The target was an ArsR family transcriptional regulator from a Thermoproteota archaeon, with this sequence: MEEDKEAAEVFQALASEVRIRIVKSLKEGPKTWSELMFSLKVNPKILDESLKKLIKAGVVVKEKNKYRLTDLGDYILQIITPIAELAITVINSFLYGLTSTKKKEQSK

The starting binder was an antibody Fv with these heavy and light variable domains: VH: DVQLQQSGAELVRPGASVKLSCKASGYTSTNYNIHWVKQTPVHGLEWIGAIDIEDGATAYSQKFKGKATKTADKSSSTAYMELRSLTSEDSAVYYCTIQDKRETYFEYWGQGTLVTVSS VL: DIVMTQSPKSMSMSVGERVTLSCKASENIGNYLSWYQQKPEQSPKLLIYGASTRHTGVPDRFTGSGSATDFTLTLSSVQAEDLADYYCGQDLKGPYTFGAGTKLELK

Modelled complex:
């Protein structure tokens, strides 16, 4: 119950293109709020909300004036990248199979 | 009573450099960024870039990369912008303006610095 | 870059007339639009932010409206002190961009 709630919060925190971009940017090292805003070219209010959600989920931590990935955040980033790549590969293989089937049906 | 005090007018020759200053005072709240805006009759208001006085982070409009360099002195709350390799196209009024880090709009503006590039 | 298009370029008005200025964005900027007033020989002054929120000290005769790509600034009754150039600017994201301005003149 408690573990499921915590897991859901982590996945929800990463269900945003902006928040994934923040996490990927912080993989390069700790950054200040302005470094993130300027490099990601994101709206200040969206950035602030995004950082709050990432901190609440335990993905990001603020130390003094810098934000950095937690160990959980780094681990989650390592997991989601291959999952997204696998999903794209499966979709492309399915679409390739449909195309190849159509070609065989058209050629007698 | 937020104020942005900019340096005085500059009359310079082509090829020279100029360093403009913008001193912020009267703030009772937290962090802010200083933005620079160029104004000409032909192009109107053009955003040049920004600097965070606290951490030195900068942004530049693509048009002004290589033309403008921004620095800051945190202890004096002063932002600087150096314009190099000046041409007549750089003749303009240059404003500094304040953006609270949590807001999007430009709330307070300096009085402007006229730069005239004359051969 | 987000292109901001203002119209008209200029207009002449009498005191007490109602004025409507237009600003259009080349893409959806939500409500991240600000209006600035620049009187002769002065720096820009923030009038409206968030498309419709008046900045402190701005008279009630100034009203901002619109969202997404189409925005207006309305002066319900123009006063002599409203002689100025009016600029819109998008503040959704960098690079920040401004319209070319509308010059308001008295007849």
């Amino acid at each position: 119950m408690e573990e499921d709630k915590e897991a859901a919060e982590v996945f929800q925190a990463l269900a945003s293109e902006v928040r994934i971009r923040i996490v990927k940017s912080l993989k390069e090292g700790p950054k200040t709020w302005s470094e993130l805003m300027f490099s990601l070219k994101v709206n200040p209010k969206i950035l602030d909300e995004s950082l709050k959600k990432l901190i609440k989920a335990g993905v990001v931590v603020k130390e003094k004036n810098k934000y950095r990935l937690t160990d959980l955040g780094d681990y989650i980033l390592q997991i989601i990248t291959p999952i997204a790549e696998l999903a794209i590969t499966v979709i492309n293989s399915f679409l390739y199979g449909l195309t190849s089937t159509k070609k065989k049906e058209q050629s007698k | 009573d937020v104020q942005l005090q900019q340096s005085g007018a500059e009359l310079v020759r082509p090829g020279a450099s100029v360093k403009l200053s913008c001193k912020a005072s009267g703030y009772t709240s937290t962090n802010y960024n200083i933005h620079w805006v160029k104004q000409t009759p032909v192009h109107g208001l053009e955003w040049i870039g920004a600097i965070d006085i606290e951490d030195g982070a900068t942004a530049y409009s693509q048009k002004f990369k290589g033309k403008a360099t921004k620095t800051a002195d945190k202890s004096s709350s002063t932002a600087y912008m150096e314009l190099r390799s000046l041409t007549s196209e750089d003749s303009a009024v240059y404003y500094c303006t304040i953006q609270d880090k949590r807001e999007t709009y430009f709330e307070y503006w300096g009085q402007g610095t006229l730069v005239t590039v004359s051969s | 870059d987000i292109v901001m298009t203002q119209s008209p370029k200029s207009m002449s008005m009498s005191v007490g007339e109602r004025v409507t200025l237009s600003c259009k964005a080349s893409e959806n900027i939500g409500n991240y639009l600000s209006w600035y007033q620049q009187k002769p020989e002065q720096s820009p002054k923030l009038l409206i932010y968030g498309a419709s929120t008046r900045h402190t000290g701005v008279p009630d005769r100034f009203t901002g409206s619109g969202s997404a790509t189409d925005f207006t600034l309305t002066l319900s009754s123009v006063q002599a002190e409203d002689l100025a150039d009016y600029y819109c600017g998008q503040d959704l994201k960098g690079p920040y961009t401004f319209g070319a301005g509308t010059k308001l003149e008295l007849k």

The site ran from Thr32 to Asp48 of the target and covered two helical segments and the loop between them. In the starting complex, heavy Asn33, Ala50, Ala57 and Ala59 surrounded target Phe38. Heavy Asn33 and Asp52 formed hydrogen bonds to target Ser34, and heavy Asp55 formed one to target Thr32. CDR-H3 met target Trp33, Pro44 and Lys45, while light Tyr32 rested against target Asn43.

All structures and binding outcomes described here came from computation, and none was measured. Binder residues are marked heavy or light and numbered sequentially along each chain. Each step edited the best design so far, called the incumbent, and was judged against it.

The first step, heavy A57V, enlarged a CDR-H2 alanine that lay against target Ser34, Glu35 and Phe38. In predicted binding, the edit left the binder roughly on par with the incumbent, and it was not kept. Valine touched the same residues. Elsewhere, heavy Gln99 reached target Pro44, and heavy Thr104 and the light Leu92 backbone reached target Asn43, while heavy Asp55 stopped packing against target Thr32. The position apparently had room for a small branched side chain.

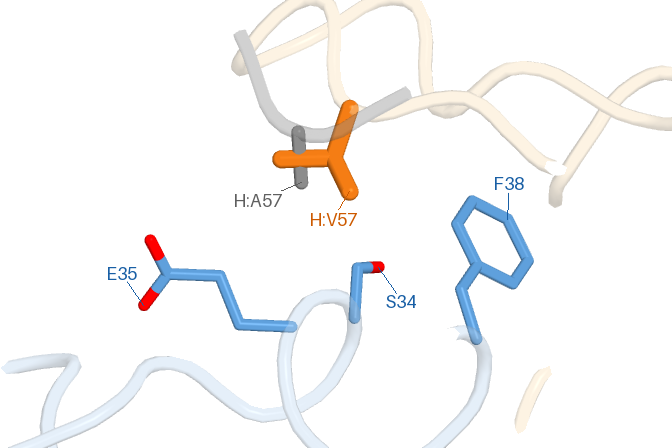
Heavy A57V is shown with the old side chain in gray, the new one in orange, and target Ser34, Glu35 and Phe38 in blue. Dashes in these pictures mark polar contacts in a single prediction; the discussion ignores those that don't recur across predictions.

Light Y32F removed the hydroxyl from the CDR-L1 tyrosine beside target Asn43. Once edited, the binder was expected to grip the target about as tightly as the incumbent did, and tyrosine stayed. Phenylalanine preserved the contact, which suggested that the ring supplied most of it.

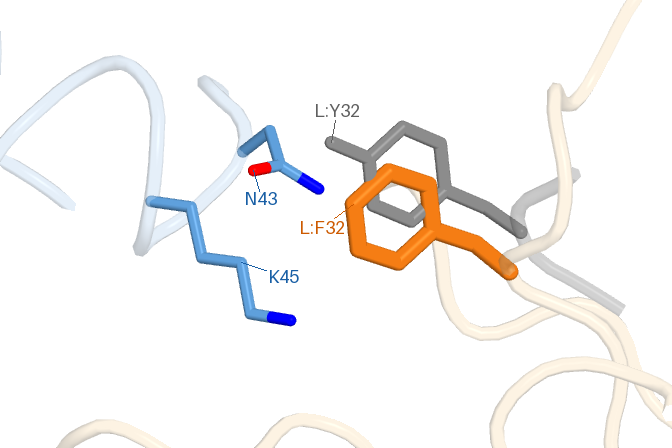
Light Y32F is shown with target Asn43 and Lys45.

Heavy R102S replaced a CDR-H3 arginine that only grazed target Lys45. The variant's computed affinity improved, and it became the incumbent. Serine itself merely brushed target Pro44 and Lys45. Heavy Gln99 now packed against target Pro44, while target Asn43 gained packing from heavy Thr104 and a hydrogen bond from the light Leu92 backbone. These contacts had also appeared with heavy A57V without a net benefit, so they did not fully explain the result. Removing a positive charge near target Lys45 may have relieved repulsion.

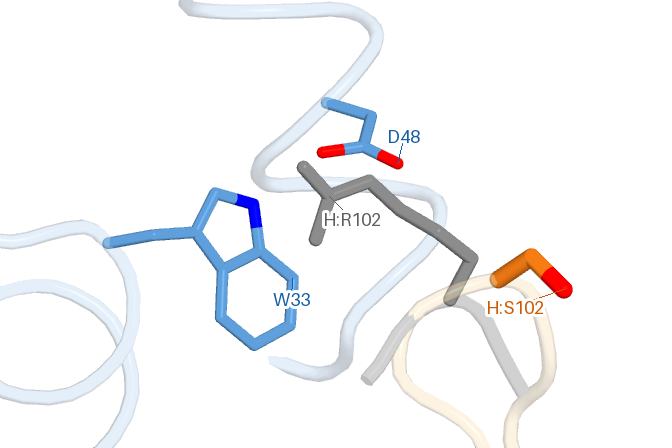
Heavy R102S is shown with target Trp33 and Asp48.

Heavy I51L moved the branch point of a CDR-H2 side chain at a position in marginal contact with target Phe38. The predicted advantage went to the incumbent, which kept its isoleucine. Leucine made the same faint contact, so the interface offered no explanation. Isoleucine may have better supported the shape of the loop.

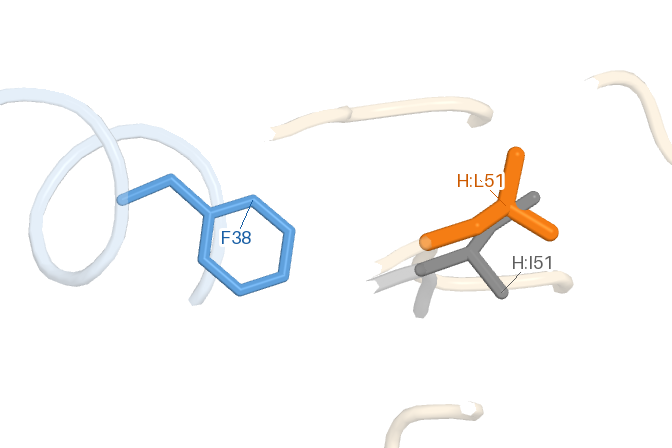
Heavy I51L is shown with target Phe38.

Light L92Y changed the CDR-L3 leucine whose backbone formed a hydrogen bond to target Asn43. With this edit the modelled complex seemed more tightly bound, and it was carried forward alongside heavy R102S. Tyrosine retained the backbone bond and also lay against target Ile46. Its broad ring probably helped by covering a hydrophobic side chain that leucine had not engaged.

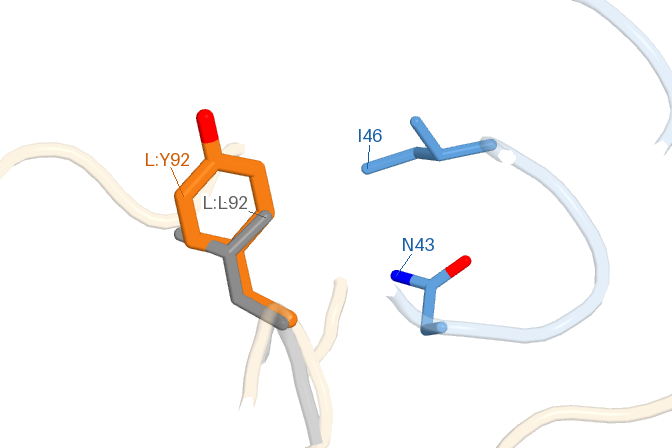
Light L92Y is shown with target Asn43 and Ile46.

Heavy A57Y returned to the alanine facing target Ser34, Glu35 and Phe38. The predicted outcome was a steep decline in binding, and the edit was dropped. Tyrosine touched the same residues, but contacts changed across the site. Heavy Thr104 traded target Asn43 for Pro44, heavy Gln99 lost target Pro44, and light Gly94 lost a backbone hydrogen bond with target Lys41. A position that had accepted valine apparently could not hold a large ring without shifting the binder.

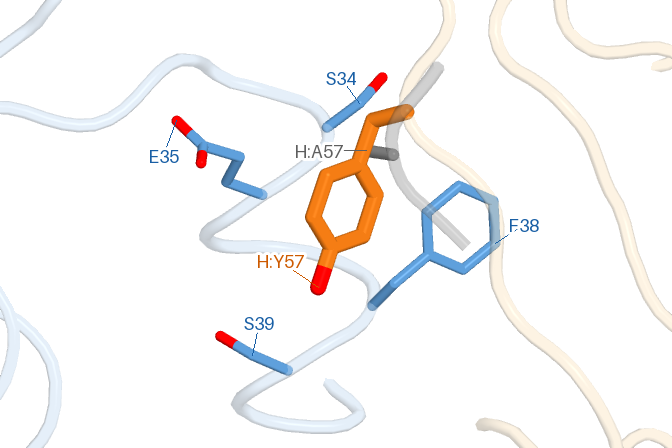
Heavy A57Y is shown with target Ser34, Glu35, Phe38 and Ser39.

Light G94Y added a side chain to the CDR-L3 glycine whose backbone bonded to the backbone of target Lys41. In predicted binding, this made the binder far inferior to the incumbent, which was retained. Tyrosine packed against target Phe38 and Lys41, but the hydrogen bond disappeared. Fitting the rigid ring probably pulled the two backbones out of alignment, at a cost the new packing could not repay.

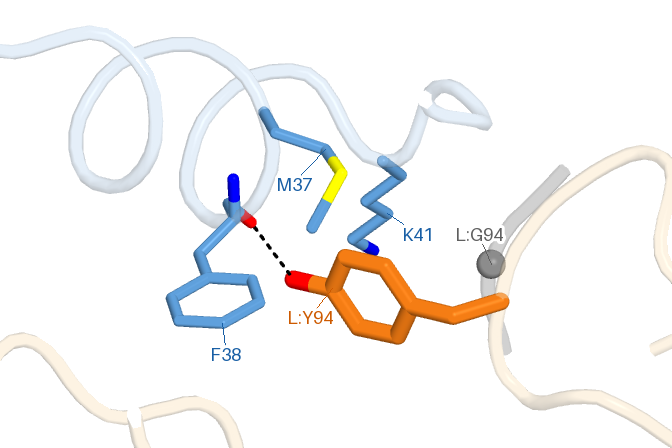
Light G94Y is shown with target Met37, Phe38 and Lys41.

Heavy A50T put a branched, polar residue in place of a CDR-H2 alanine that touched target Phe38. The edited binder was expected to hold the target much more loosely than the incumbent did, and it was discarded. No reliable bound arrangement emerged, so its contacts could not be read. One possibility was that threonine crowded the space occupied by the target's ring.

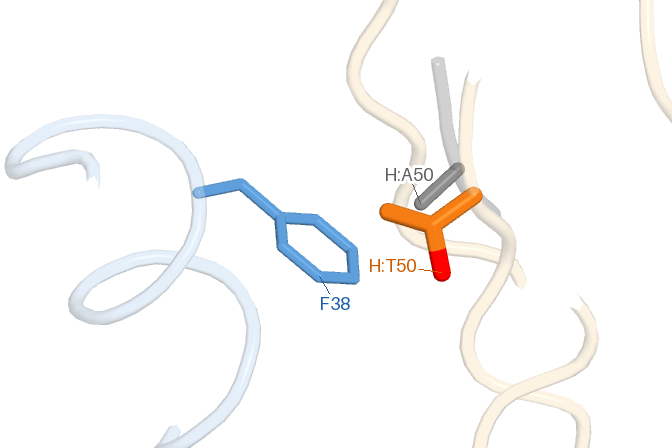
Heavy A50T is shown with target Phe38.

Heavy E103S replaced the CDR-H3 glutamate that formed a salt bridge with target Lys45. Computed affinity fell sharply relative to the incumbent, so glutamate stayed. Serine, short and uncharged, only skimmed target Pro44. Along with the salt bridge went the packing of heavy Thr104 on target Lys45, that of heavy Gln99 on target Pro44, and a hydrogen bond from the light Asp91 backbone to target Asn43. Heavy Thor104 instead touched target Pro44. The charge pair seemed both to attract the target and to position its neighbours.

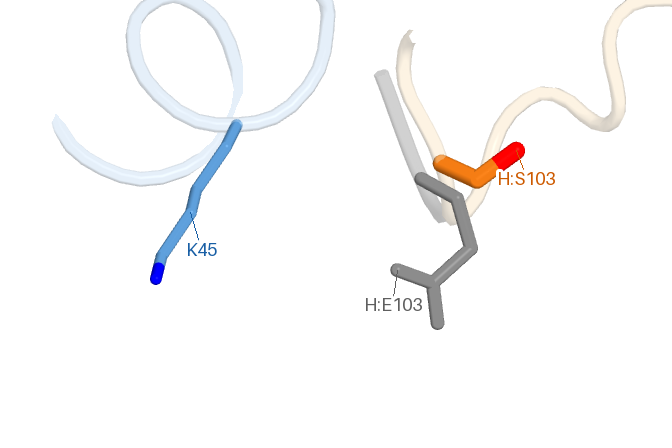
Heavy E103S is shown with target Lys45.

Light Y92S shortened the residue that covered target Ile46 and bonded through its backbone to target Asn43. The comparison of predicted binding favored the incumbent, and tyrosine remained. Serine lost both interactions and made only glancing contact with target Val42 and Asn43, although heavy Thor104 gained target Pro44. Since leucine and tyrosine had both supported the backbone bond, a sizeable side chain probably helped seat this part of CDR-L3.

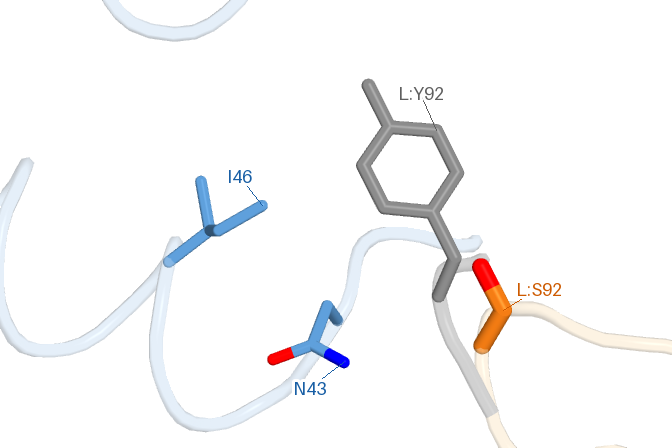
Light Y92S is shown with target Asn43 and Ile46.

Light Y96H altered a CDR-L3 tyrosine that lightly touched target Met37, Val42, Asn43 and Pro44. The modelled complex seemed far more loosely bound, and the edit was rejected. Histidine made no consistent contact with the target, and heavy Thr104 replaced heavy Gln99 against target Pro44. These modest changes hardly accounted for so large an effect. The larger ring may have filled space beneath the target's loop or braced the neighbouring binder loops.

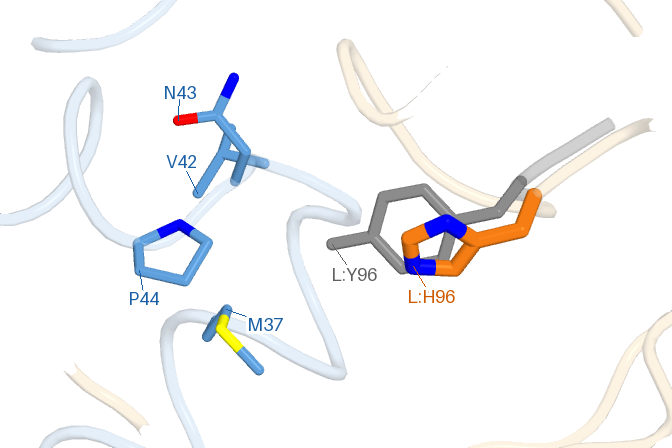
Light Y96H is shown with target Met37, Val42, Asn43 and Pro44.

Heavy A59F introduced an aromatic ring at another CDR-H2 alanine in contact with target Phe38. The result was a large decline in predicted binding, and the incumbent stood. The variant could not be placed on the target with confidence. As at heavy position 50, the likely but unconfirmed reason was that alanine left room the target's ring needed.

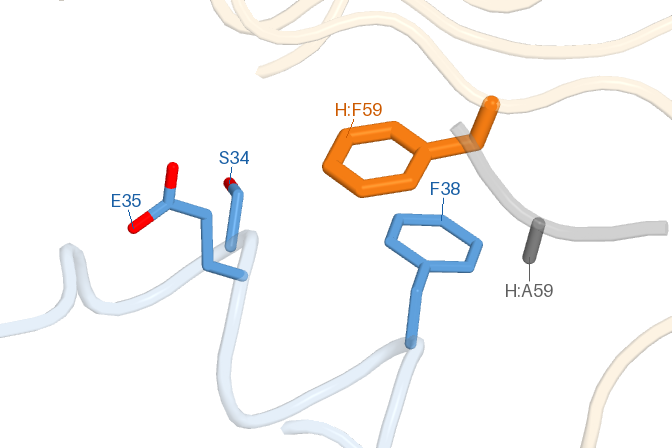
Heavy A59F is shown with target Ser34, Glu35 and Phe38.

Light G94M revisited the glycine that shared a backbone hydrogen bond with target Lys41. The edit made the binder superior in predicted binding, and it joined heavy R102S and light L92Y in the incumbent. Methionine kept the bond while packing against target Met37, Phe38 and Lys41. Unlike tyrosine, its flexible, unbranched side chain could presumably follow this largely nonpolar surface without displacing the backbone.

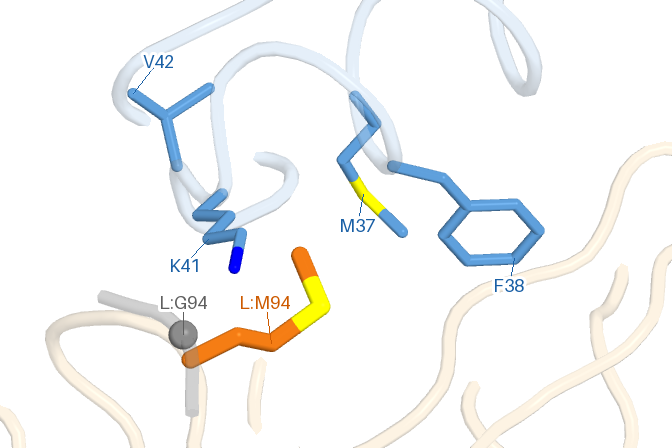
Light G94M is shown with target Met37, Phe38, Lys41 and Val42.

Heavy T104F enlarged a CDR-H3 threonine that rested on target Asn43 and Lys45. Once the edit was made, the binder was predicted to grip far more weakly than the incumbent, and it was set aside. Phenylalanine touched the same residues, but target Lys45 lost both its salt bridge with heavy Glu103 and its packing with light Tyr32. The ring probably displaced the lysine from its partners, consistent with the cost of losing that salt bridge in heavy E103S.

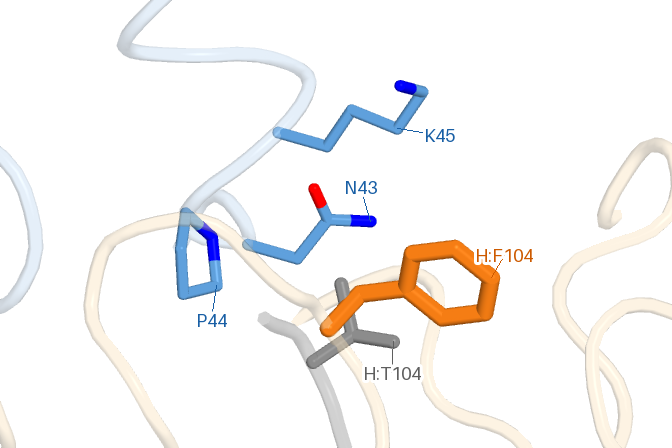
Heavy T104F is shown with target Asn43, Pro44 and Lys45.

Light K93Q removed the charge from a CDR-L3 lysine at the fringe of target Lys41. Computed affinity was about level with the incumbent's, and the edit was not adopted. Glutamine made an equally slight contact, suggesting that neither side chain contributed much to the interface.

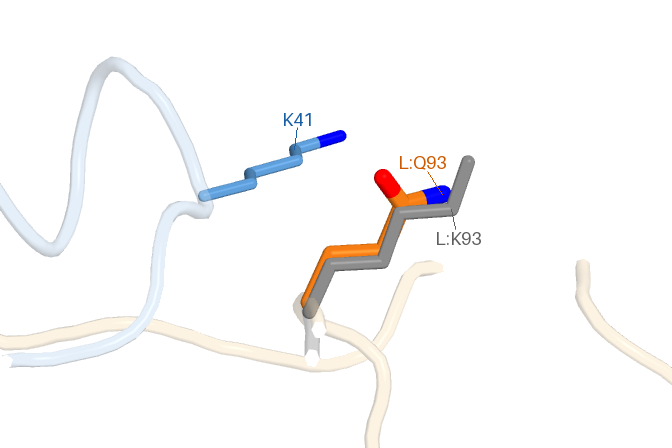
Light K93Q is shown with target Lys41.

Heavy T104V exchanged a hydroxyl for a methyl group on the threonine touching target Asn43 and Lys45. In predicted binding the advantage lay with the incumbent, so threonine was kept. Valine still met target Asn43 but touched Pro44 in place of Lys45. Because the two side chains are similar in size, the hydroxyl probably helped orient this residue toward the lysine.

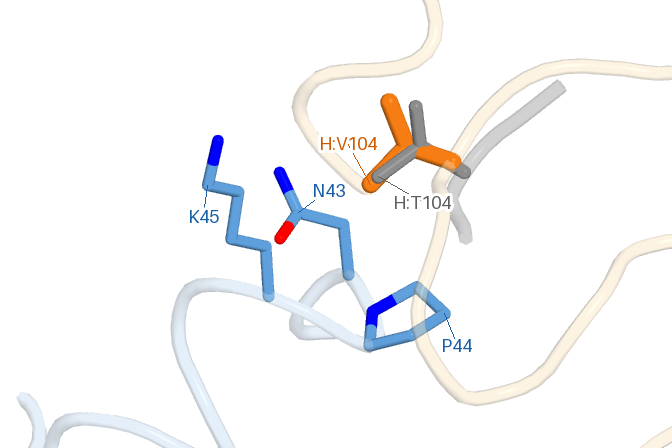
Heavy T104V is shown with target Asn43, Pro44 and Lys45.

The best design overall carried heavy R102S and light L92Y/G94M. Its predicted binding was far better than that of the starting design, and its interface was modelled with moderate confidence. Its sequence was: VH: DVQLQQSGAELVRPGASVKLSCKASGYTSTNYNIHWVKQTPVHGLEWIGAIDIEDGATAYSQKFKGKATKTADKSSSTAYMELRSLTSEDSAVYYCTIQDKSETYFEYWGQGTLVTVSS VL: DIVMTQSPKSMSMSVGERVTLSCKASENIGNYLSWYQQKPEQSPKLLIYGASTRHTGVPDRFTGSGSATDFTLTLSSVQAEDLADYYCGQDYKMPYTFGAGTKLELK

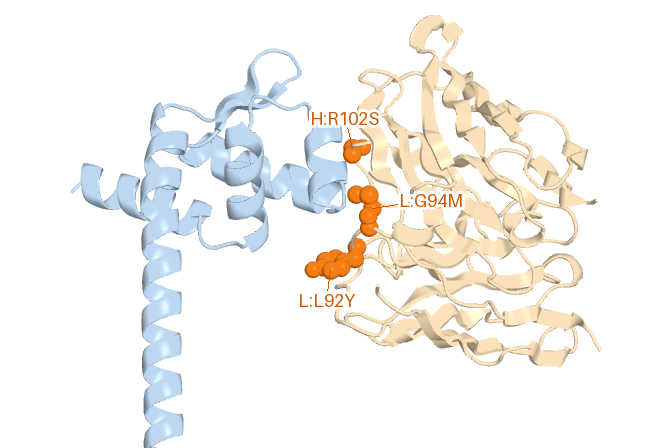
The whole final complex is shown with the target in pale blue, the binder in pale orange, and the side chains changed by heavy R102S and light L92Y/G94M as orange spheres.

Taken together, the predictions favored a binder that left room for target Phe38, with alanines at heavy positions 50, 57 and 59. Valine was tolerated at heavy 57, but threonine at heavy 50 and aromatic rings at heavy 57 or 59 were strongly disfavored. Isoleucine was preferred to leucine at heavy 51. Heavy Asn33, Asp52, Asp55 and Lys101 supplied hydrogen bonds around target Thr32 and Ser34, though their importance went untested.

Around target Lys45, the predictions favored an acidic partner at heavy 103, a small neutral serine over arginine at heavy 102, and a compact, polar threonine at heavy 104. On the light chain they favored tyrosine at 92 to cover target Ile46, flexible methionine at 94 to cover target Met37 and Phe38, and tyrosine over histidine at 96. Added bulk improved predicted binding where it reached nonpolar surface while preserving the existing polar contacts. The side chains to avoid were those likely to crowd target Phe38, break the salt bridge to target Lys45, or undo the backbone hydrogen bonds to target Lys41 and Asn43.